# Fitting a minibinder to a Ningirsuvirus tRNA nucleotidyltransferase

The site on this tRNA nucleotidyltransferase posed a problem of mixed chemistry. Tyrosines and aliphatic side chains lay among charged residues, so a binder had to cover nonpolar surface without stranding polar groups away from water.

The target sequence: MSIKSNYVAIQVADHIRTFVGKRAIIAGGCARDVHFGIEPKDYDIILPRLAHYDNIRAALDALDVSYREMNFYRYNEGSESDRVAYCFKFTYQGIDFDLLVYLIDEAAEAPAHFDFNLNQFILDAEGHAEFVGEFHPDEGLVAIRGDHSPKREAYVKAKYQQLYATH

The starting binder, of 85 residues: MTKEEAKELAREFIEDIKNMPLDDPKKVKDKLMKIVFHIRMFSLYFSKEDIEKVKDTMKKVFSSAPEDLKKIADKFIKILEELLK

Structure prediction before any mutation:
């Protein structure tokens, strides 16, 4: 059974690529949820560092969405946000999106900077989840970075136990 | 982003460069990358005067730094020089 929101997210990512001229990926918690057969509540779309602000705005304006912006420069310390320059938050066809510009050369590099292996999933062009990390979460929960907060770690550990307890 | 917000960011970038701890080359690289790529992403919103000030501050702060840090800074200085062309 397909998840219809995956196809909307794939269409949005492709639309943004057309305006920005850089490949976008759908990754993280949304793709993890798809891996576990859970319909995502929202989607993260990731762009590389050379995505220009006005091209992104043009893409969103063409979707006729209202969006909020968040500048990550003022976010302190080396948390997961150290790789993120900017975020656009919007709703399209009833689905919530975070469009994130990462400080990386290619969008596909972004999962290597996620905080835990549990989140190192991408959504492919057919709407299926693909694990792209080094240590699959079936083998255990592994932190990729050591700079996450204790609160974030506790959240991710609880999520990990929840997802694998349903088997 | 507005040109007013970009002008305030440029002041913040300059202050952050002036006060940057130089004890960890990875942290220096990560911070300079964050500054320079924000300028590049929003290049139409930063004035050439403000980009020049960020570049000049970086040159001044790193002129007396250890050689590995000078090499790191030089790469980002060159990106700013390209934006000024």
């Amino acid at each position: 059974m397909s998840i219809k929101s995956n196809y909307v997210a794939i269409q949005v990512a492709d639309h943004i690529r057309t305006f920005v001229g850089k490949r976008a990926i759908i990754a993280g918690g949304c793709a993890r949820d798809v891996h576990f057969g859970i319909e995502p509540k929202d989607y993260d779309i990731i762009l590389p560092r050379l995505a220009h602000y006005d091209n992104i705005r043009a893409a969103l304006d063409a979707l006729d969405v209202s969006y909020r912006e968040m500048n990550f420069y003022r976010y302190n310390e080396g948390s997961e946000s150290d790789r993120v320059a900017y975020c656009f938050k919007f709703t399209y066809q009833g689905i919530d999106f975070d469009l994130l510009v990462y400080l990386i050369d290619e969008a596909a590099e972004a999962p290597a900077h996620f905080d835990f292996n549990l989140n190192q999933f991408i959504l492919d062009a057919e709407g299926h989840a693909e694990f792209v990390g080094e240590f699959h979460p079936d083998e255990g929960l592994v932190a990729i970075r050591g700079d996450h907060s204790p609160k974030r770690e506790a959240y991710v550990k609880a999520k990990y136990q929840q997802l694998y307890a349903t088997h | 982003m507005t040109k007013e917000e970009a002008k305030e960011l440029a002041r913040e970038f300059i202050e952050d460069i002036k006060n940057m701890p130089l004890d960890d080359p990875k942290k220096v690289k990560d911070k300079l990358m964050k500054i320079v790529f924000h300028i590049r992403m929003f290049s139409l919103y930063f004035s050439k005067e403000d980009i020049e000030k960020v570049k000049d501050t970086m040159k001044k702060v790193f002129s007396s730094a250890p050689e590995d840090l000078k090499k790191i800074a030089d790469k980002f200085i060159k990106i700013l020089e390209e934006l000024l062309k």

All structures and binding outcomes described here were computed, not measured. In each trial, a script made one or two substitutions in the parent, meaning the best design up to that point.

## The middle of helix 2

In trial 1, our calculations indicated that F to D at position 42 strongly disfavored complex formation. The phenylalanine, on the binder's second helix, had rested against target Y53 and Y86, and with aspartate the binder could not be placed reliably. Burying a charge beside those rings was probably costly.

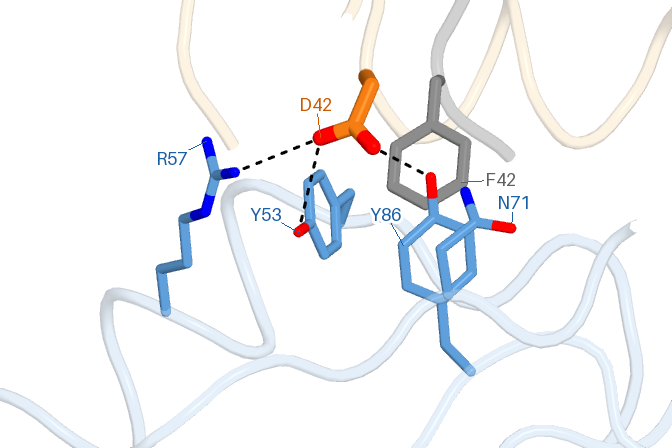
F to D at position 42, with the old side chain gray, the new one orange, and target Y53, R57, N71 and Y86 blue. Here and below, any dashes link polar atoms that lie close in one sampled model; only those that persist from model to model count as bonds in the text.

Trial 2 changed M to F at position 41, and the predicted outcome for binding was a large improvement. Methionine had touched target Y53, Y86 and V101. The ring kept these partners and the backbone hydrogen bond to Y53, while also reaching A51, H52, I56 and F88, apparently filling a mostly nonpolar pocket more completely. This design became the parent.

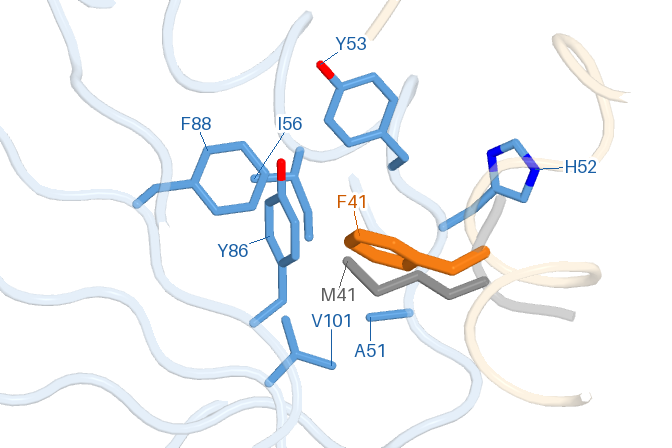
M to F at position 41, among target A51, H52, Y53, I56, Y86, F88 and V101.

The binder was changed by H to F at position 38 in trial 3, and enhanced predicted binding followed. Histidine had hydrogen-bonded to target N71 and leaned on Y73. Phenylalanine gave up the bond but lay against N71, Y73, A85 and Y86, suggesting that broader packing outweighed the loss. The substitution was carried forward.

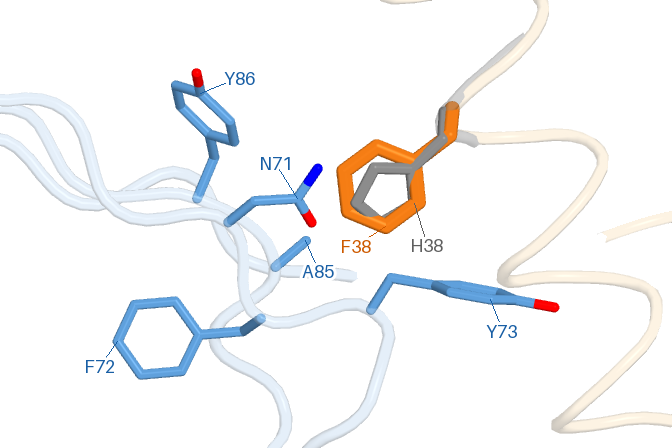
H to F at position 38, beside target N71, Y73, A85 and Y86.

For trial 4, calculations indicated that F to I at position 38 strongly disfavored binding. Of the ring's target partners, isoleucine retained only Y73, and binder M1 and K34 also lost interactions. A short, branched side chain seemed unable to span this surface.

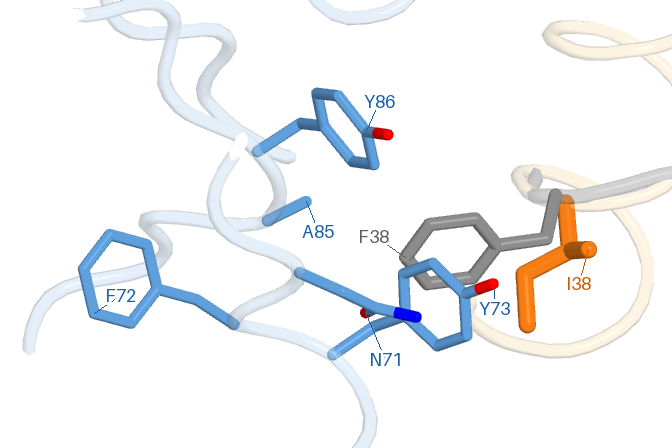
F to I at position 38, facing target N71, Y73, A85 and Y86.

## Helix 1 and the polar margins

Trial 5 substituted D to E at position 16, in helix 1, and predicted binding declined. Both acids hydrogen-bonded to target Y73, but only aspartate formed a salt bridge with R74. The extra methylene may have misplaced the charge, although contacts elsewhere were lost too.

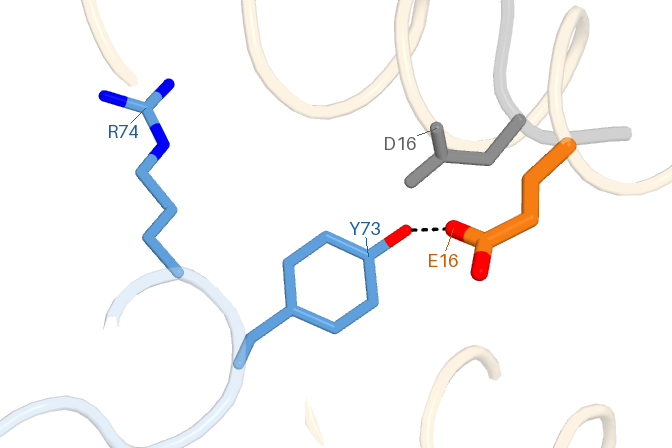
D to E at position 16, near target Y73 and R74.

Trial 6 combined E to F at position 12 with F to H at position 38, which impaired modelled binding. Position 12 traded its salt bridge with target R74 for packing, while histidine regained the bond to target N71 but lost A85 and Y86. Trial 3 suggested that the reversion contributed, leaving the effect of F12 uncertain.

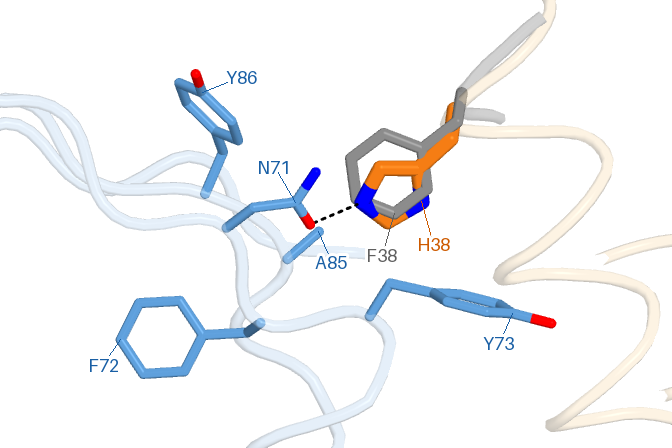
F to H at position 38, with target N71, Y73, A85 and Y86.

In trial 7, Y to K at position 45 of helix 2 was calculated to be roughly neutral. Lysine still lay along target Y53 and replaced the hydrogen bond to D54 with a salt bridge. Its hydrocarbon stem and charged tip plausibly covered both of tyrosine's roles, but the parent was retained.

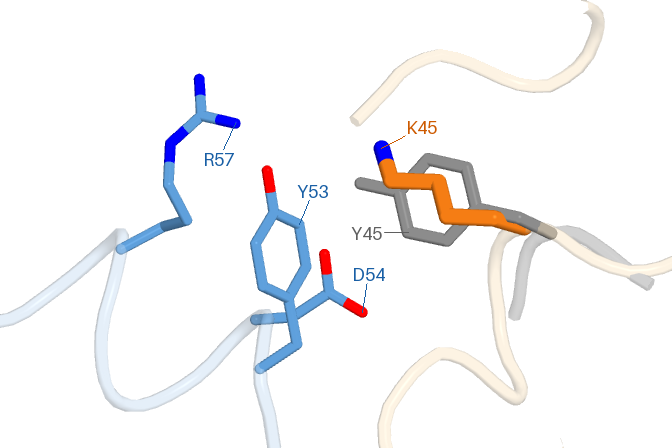
Y to K at position 45, beside target Y53, D54 and R57.

Trial 8 changed E to Q at position 12, with essentially no change in predicted binding. The salt bridge to target R74 disappeared, and glutamine only grazed Y73 and R74. That ion pair apparently added little, as is common where water competes for the charges. E12 stayed.

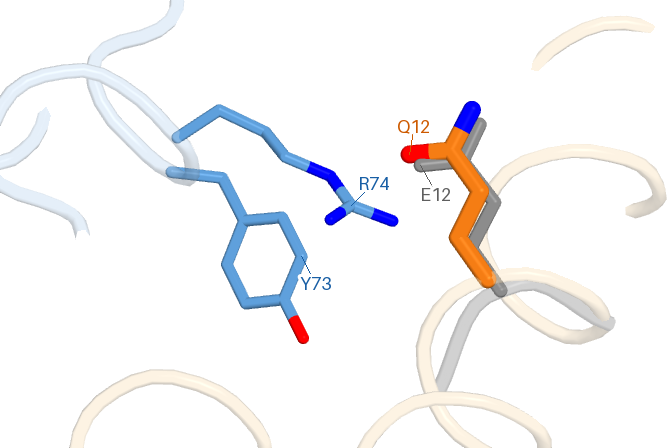
E to Q at position 12, near target Y73 and R74.

## Around the target's tyrosines

The binder received F to Y at position 42 in trial 9, and a large impairment was predicted. The ring still met target Y53 and Y86, and the few changes elsewhere, including binder F41 parting from target A51, did not explain so large an effect. The added hydroxyl may have been poorly accommodated.

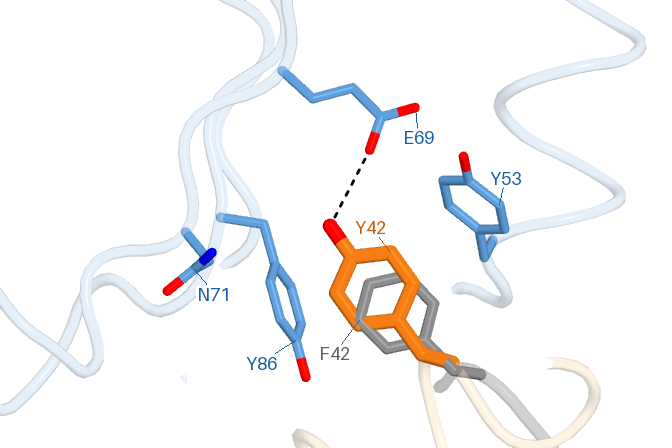
F to Y at position 42, among target Y53, E69, N71 and Y86.

Calculations for trial 10 indicated that F to V at position 41 strongly disfavored the complex. The ring's extensive contacts gave way to a model with no dependable binding arrangement. Valine is nonpolar but small, so this result, like trial 2, suggested that the pocket needed bulk and reach.

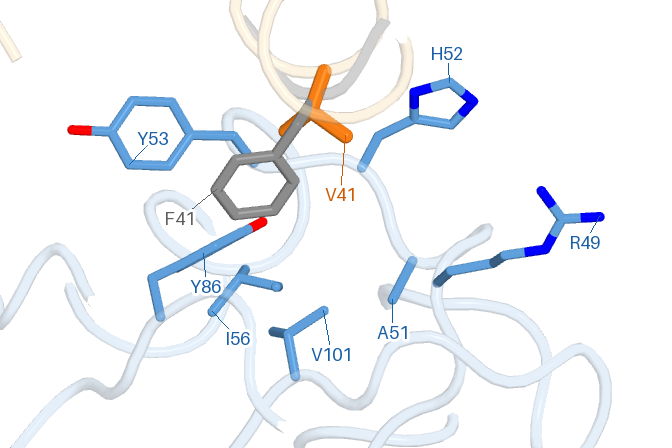
F to V at position 41, with target residues including Y53, I56, Y86 and V101.

Trial 11 changed F to W at position 13, in helix 1, and the outcome was a steep predicted decline. Phenylalanine had sat against target Y73, whereas tryptophan hardly reached it, and binder K31 lost contact with the same tyrosine. The larger ring may have disturbed the local fit.

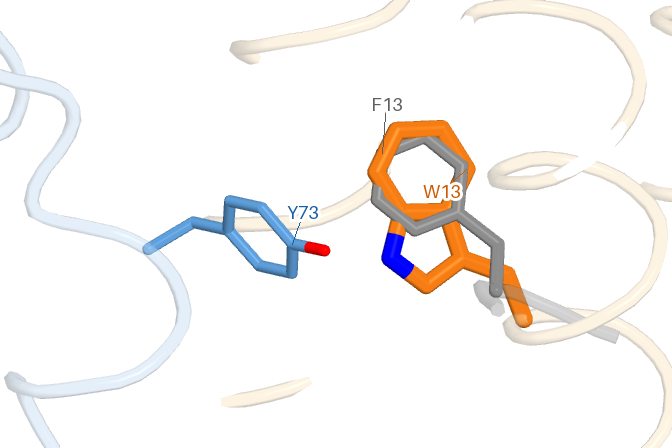
F to W at position 13, next to target Y73.

Trial 12 paired K to H at position 31 with Y to E at position 45, and weaker predicted binding followed. Histidine kept lysine's contact with target Y73 and added a hydrogen bond. Glutamate lost the packing on target Y53 and put a negative charge beside D54. That repulsion was a plausible cause, although neither substitution was tested alone.

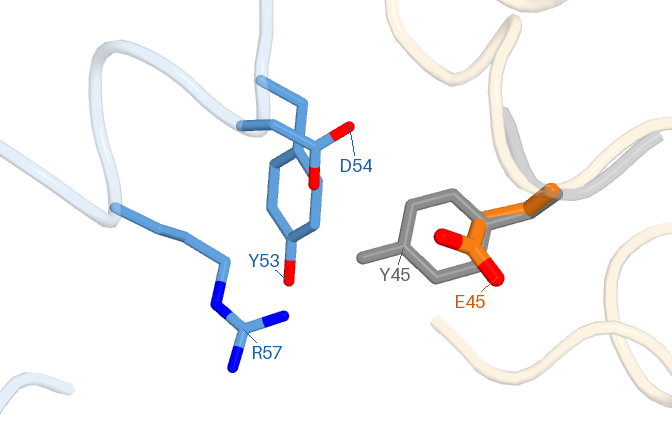
Y to E at position 45, near target Y53, D54 and R57.

In trial 13, M to W at position 1 together with K to I at position 34 was calculated to disfavor binding. At the binder's N terminus, tryptophan kept the contacts with target Y53 and added a hydrogen bond to Y86. Isoleucine preserved packing against target Y73 and L103 but lost lysine's hydrogen bonds to the backbone of F72 and Y73. The two effects could not be separated here.

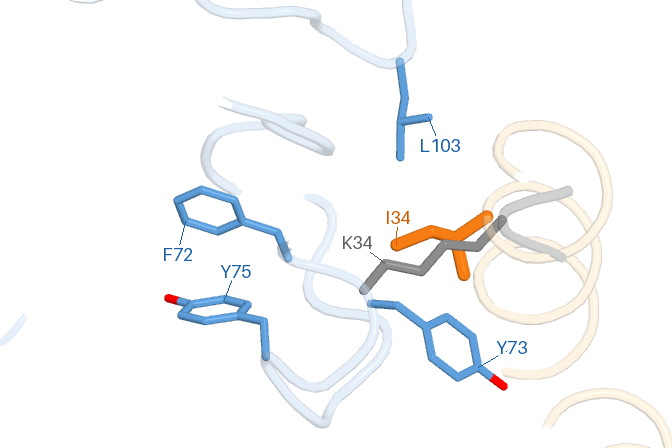
K to I at position 34, with target F72, Y73, Y75 and L103.

Trial 14 substituted D to W at position 16, and computed binding declined. Tryptophan lay against target Y73 and Y75 in place of aspartate's polar links to Y73 and R74, while binder F13 and K31 lost their hold on Y73. As in trial 5, the short acid seemed the better fit.

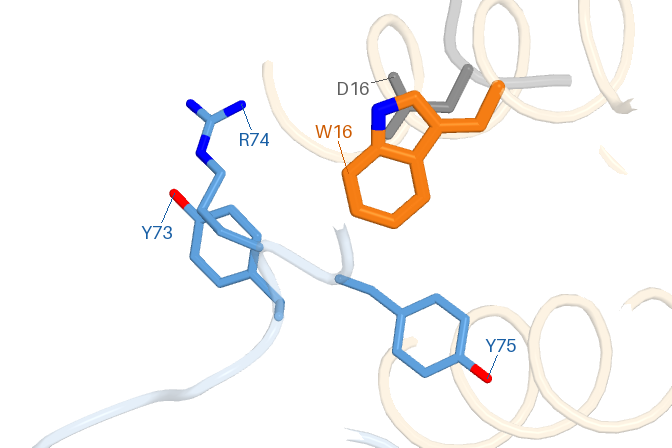
D to W at position 16, beside target Y73, R74 and Y75.

## Along the length of helix 2

The binder was changed by K to L at position 26 in trial 15, with no net effect predicted. Lysine's salt bridge to target E80 vanished, and leucine found no lasting partner. Loss of that bridge was therefore unlikely to explain the declines in other trials. The parent kept K26.

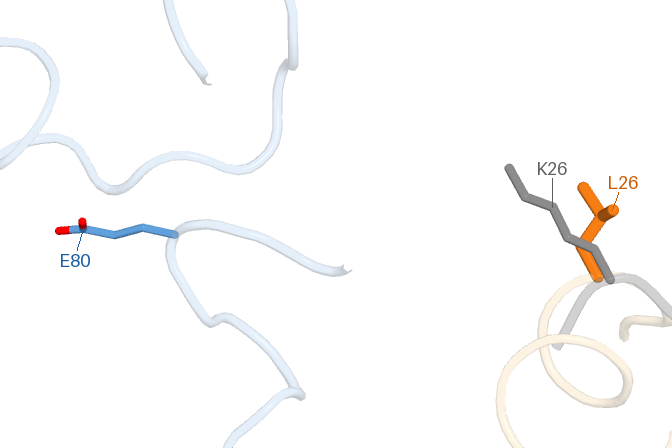
K to L at position 26, with target E80.

Our calculations in trial 16 indicated that K to H at position 34 disfavored complex formation. Like isoleucine, histidine maintained contact with target Y73 and L103 but lacked the bonds to the F72 and Y73 backbone. Lysine's long, flexible reach to those carbonyls probably mattered.

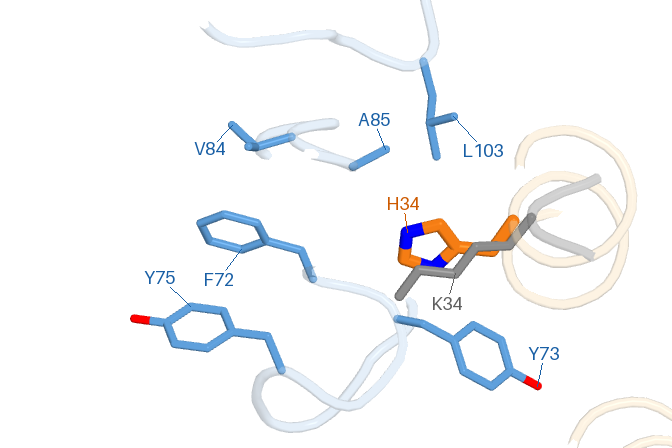
K to H at position 34, with target residues including F72, Y73 and L103.

Trial 17 changed F to Y at position 38, leaving predicted binding about the same. Tyrosine lost contact with target Y86 but hydrogen-bonded to N71 and the backbone of F72, Y73 and A85. Unlike at position 42, the hydroxyl found partners, which may have offset its burial. F38 remained in the parent.

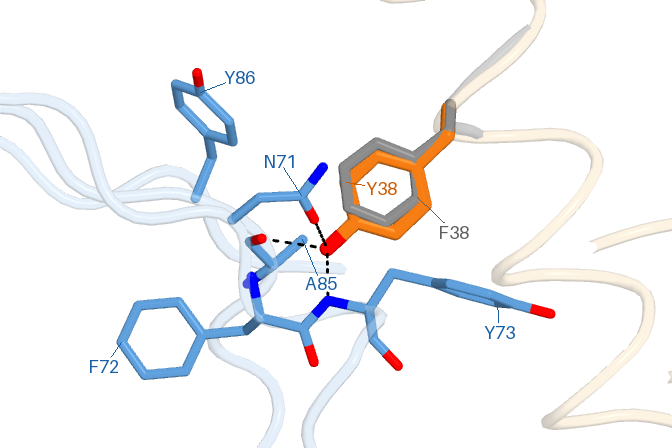
F to Y at position 38, among target N71, F72, Y73, A85 and Y86.

Trial 18 combined M to E at position 33 with L to N at position 44, and predicted binding was enhanced. Methionine had lacked a steady partner, whereas glutamate formed salt bridges with target R49 and R83. Asparagine replaced leucine's nonpolar contact with target D54 by a hydrogen bond. Binder S43 and the F41 backbone also gained bonds to target H52, and binder R40 no longer sat close to the like-charged target R49. Both substitutions were kept, and neither could be credited alone.

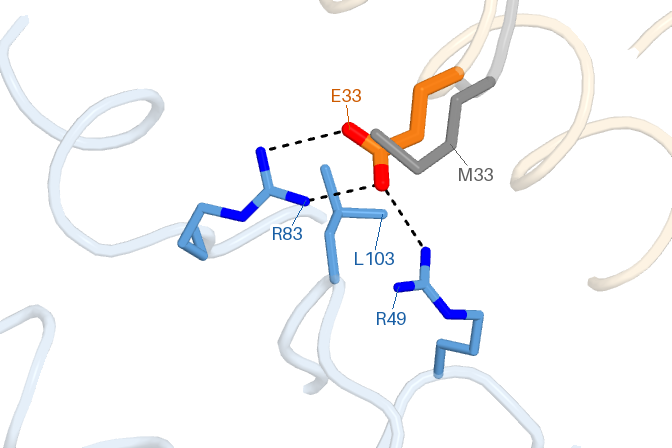
M to E at position 33, facing target R49, R83 and L103.

## The interface as a whole

The best design came from trial 18 and carried E33, F38, F41 and N44. It was predicted to bind far better than the starting design, with a confidently modelled interface.

Its sequence: MTKEEAKELAREFIEDIKNMPLDDPKKVKDKLEKIVFFIRFFSNYFSKEDIEKVKDTMKKVFSSAPEDLKKIADKFIKILEELLK

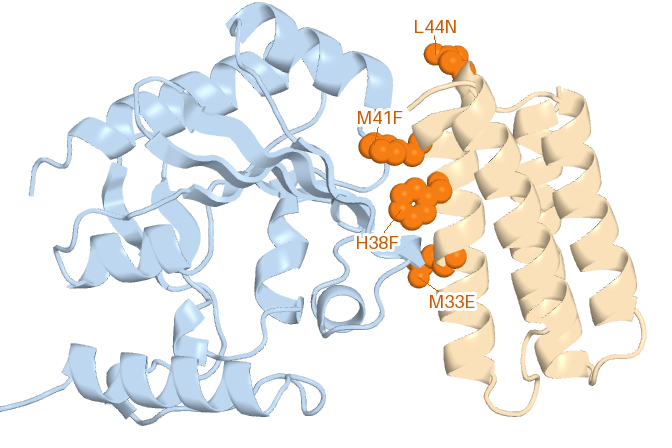
The final complex, with the target pale blue, the binder pale orange and the substituted side chains as orange spheres.

The predictions favored an aromatic core on binder helix 2: phenylalanine at 41 to fill the pocket around target Y53, Y86 and V101, phenylalanine at 42, and phenylalanine or tyrosine at 38. Around target Y73, they preferred binder F13, D16 and K34 to every replacement tried, although the K34 backbone bonds and the D16 salt bridge were absent from the final model.

At the margins, they favored complementary polar groups, with binder E33 facing the target's arginines together with N44 facing D54. Tyrosine or lysine served at 45, and the salt bridges from 12 and 26 appeared dispensable. The predictions argued against small branched residues at 38 or 41, an acid or hydroxyl at 42, tryptophan at 13 or 16, and probably an acid at 45.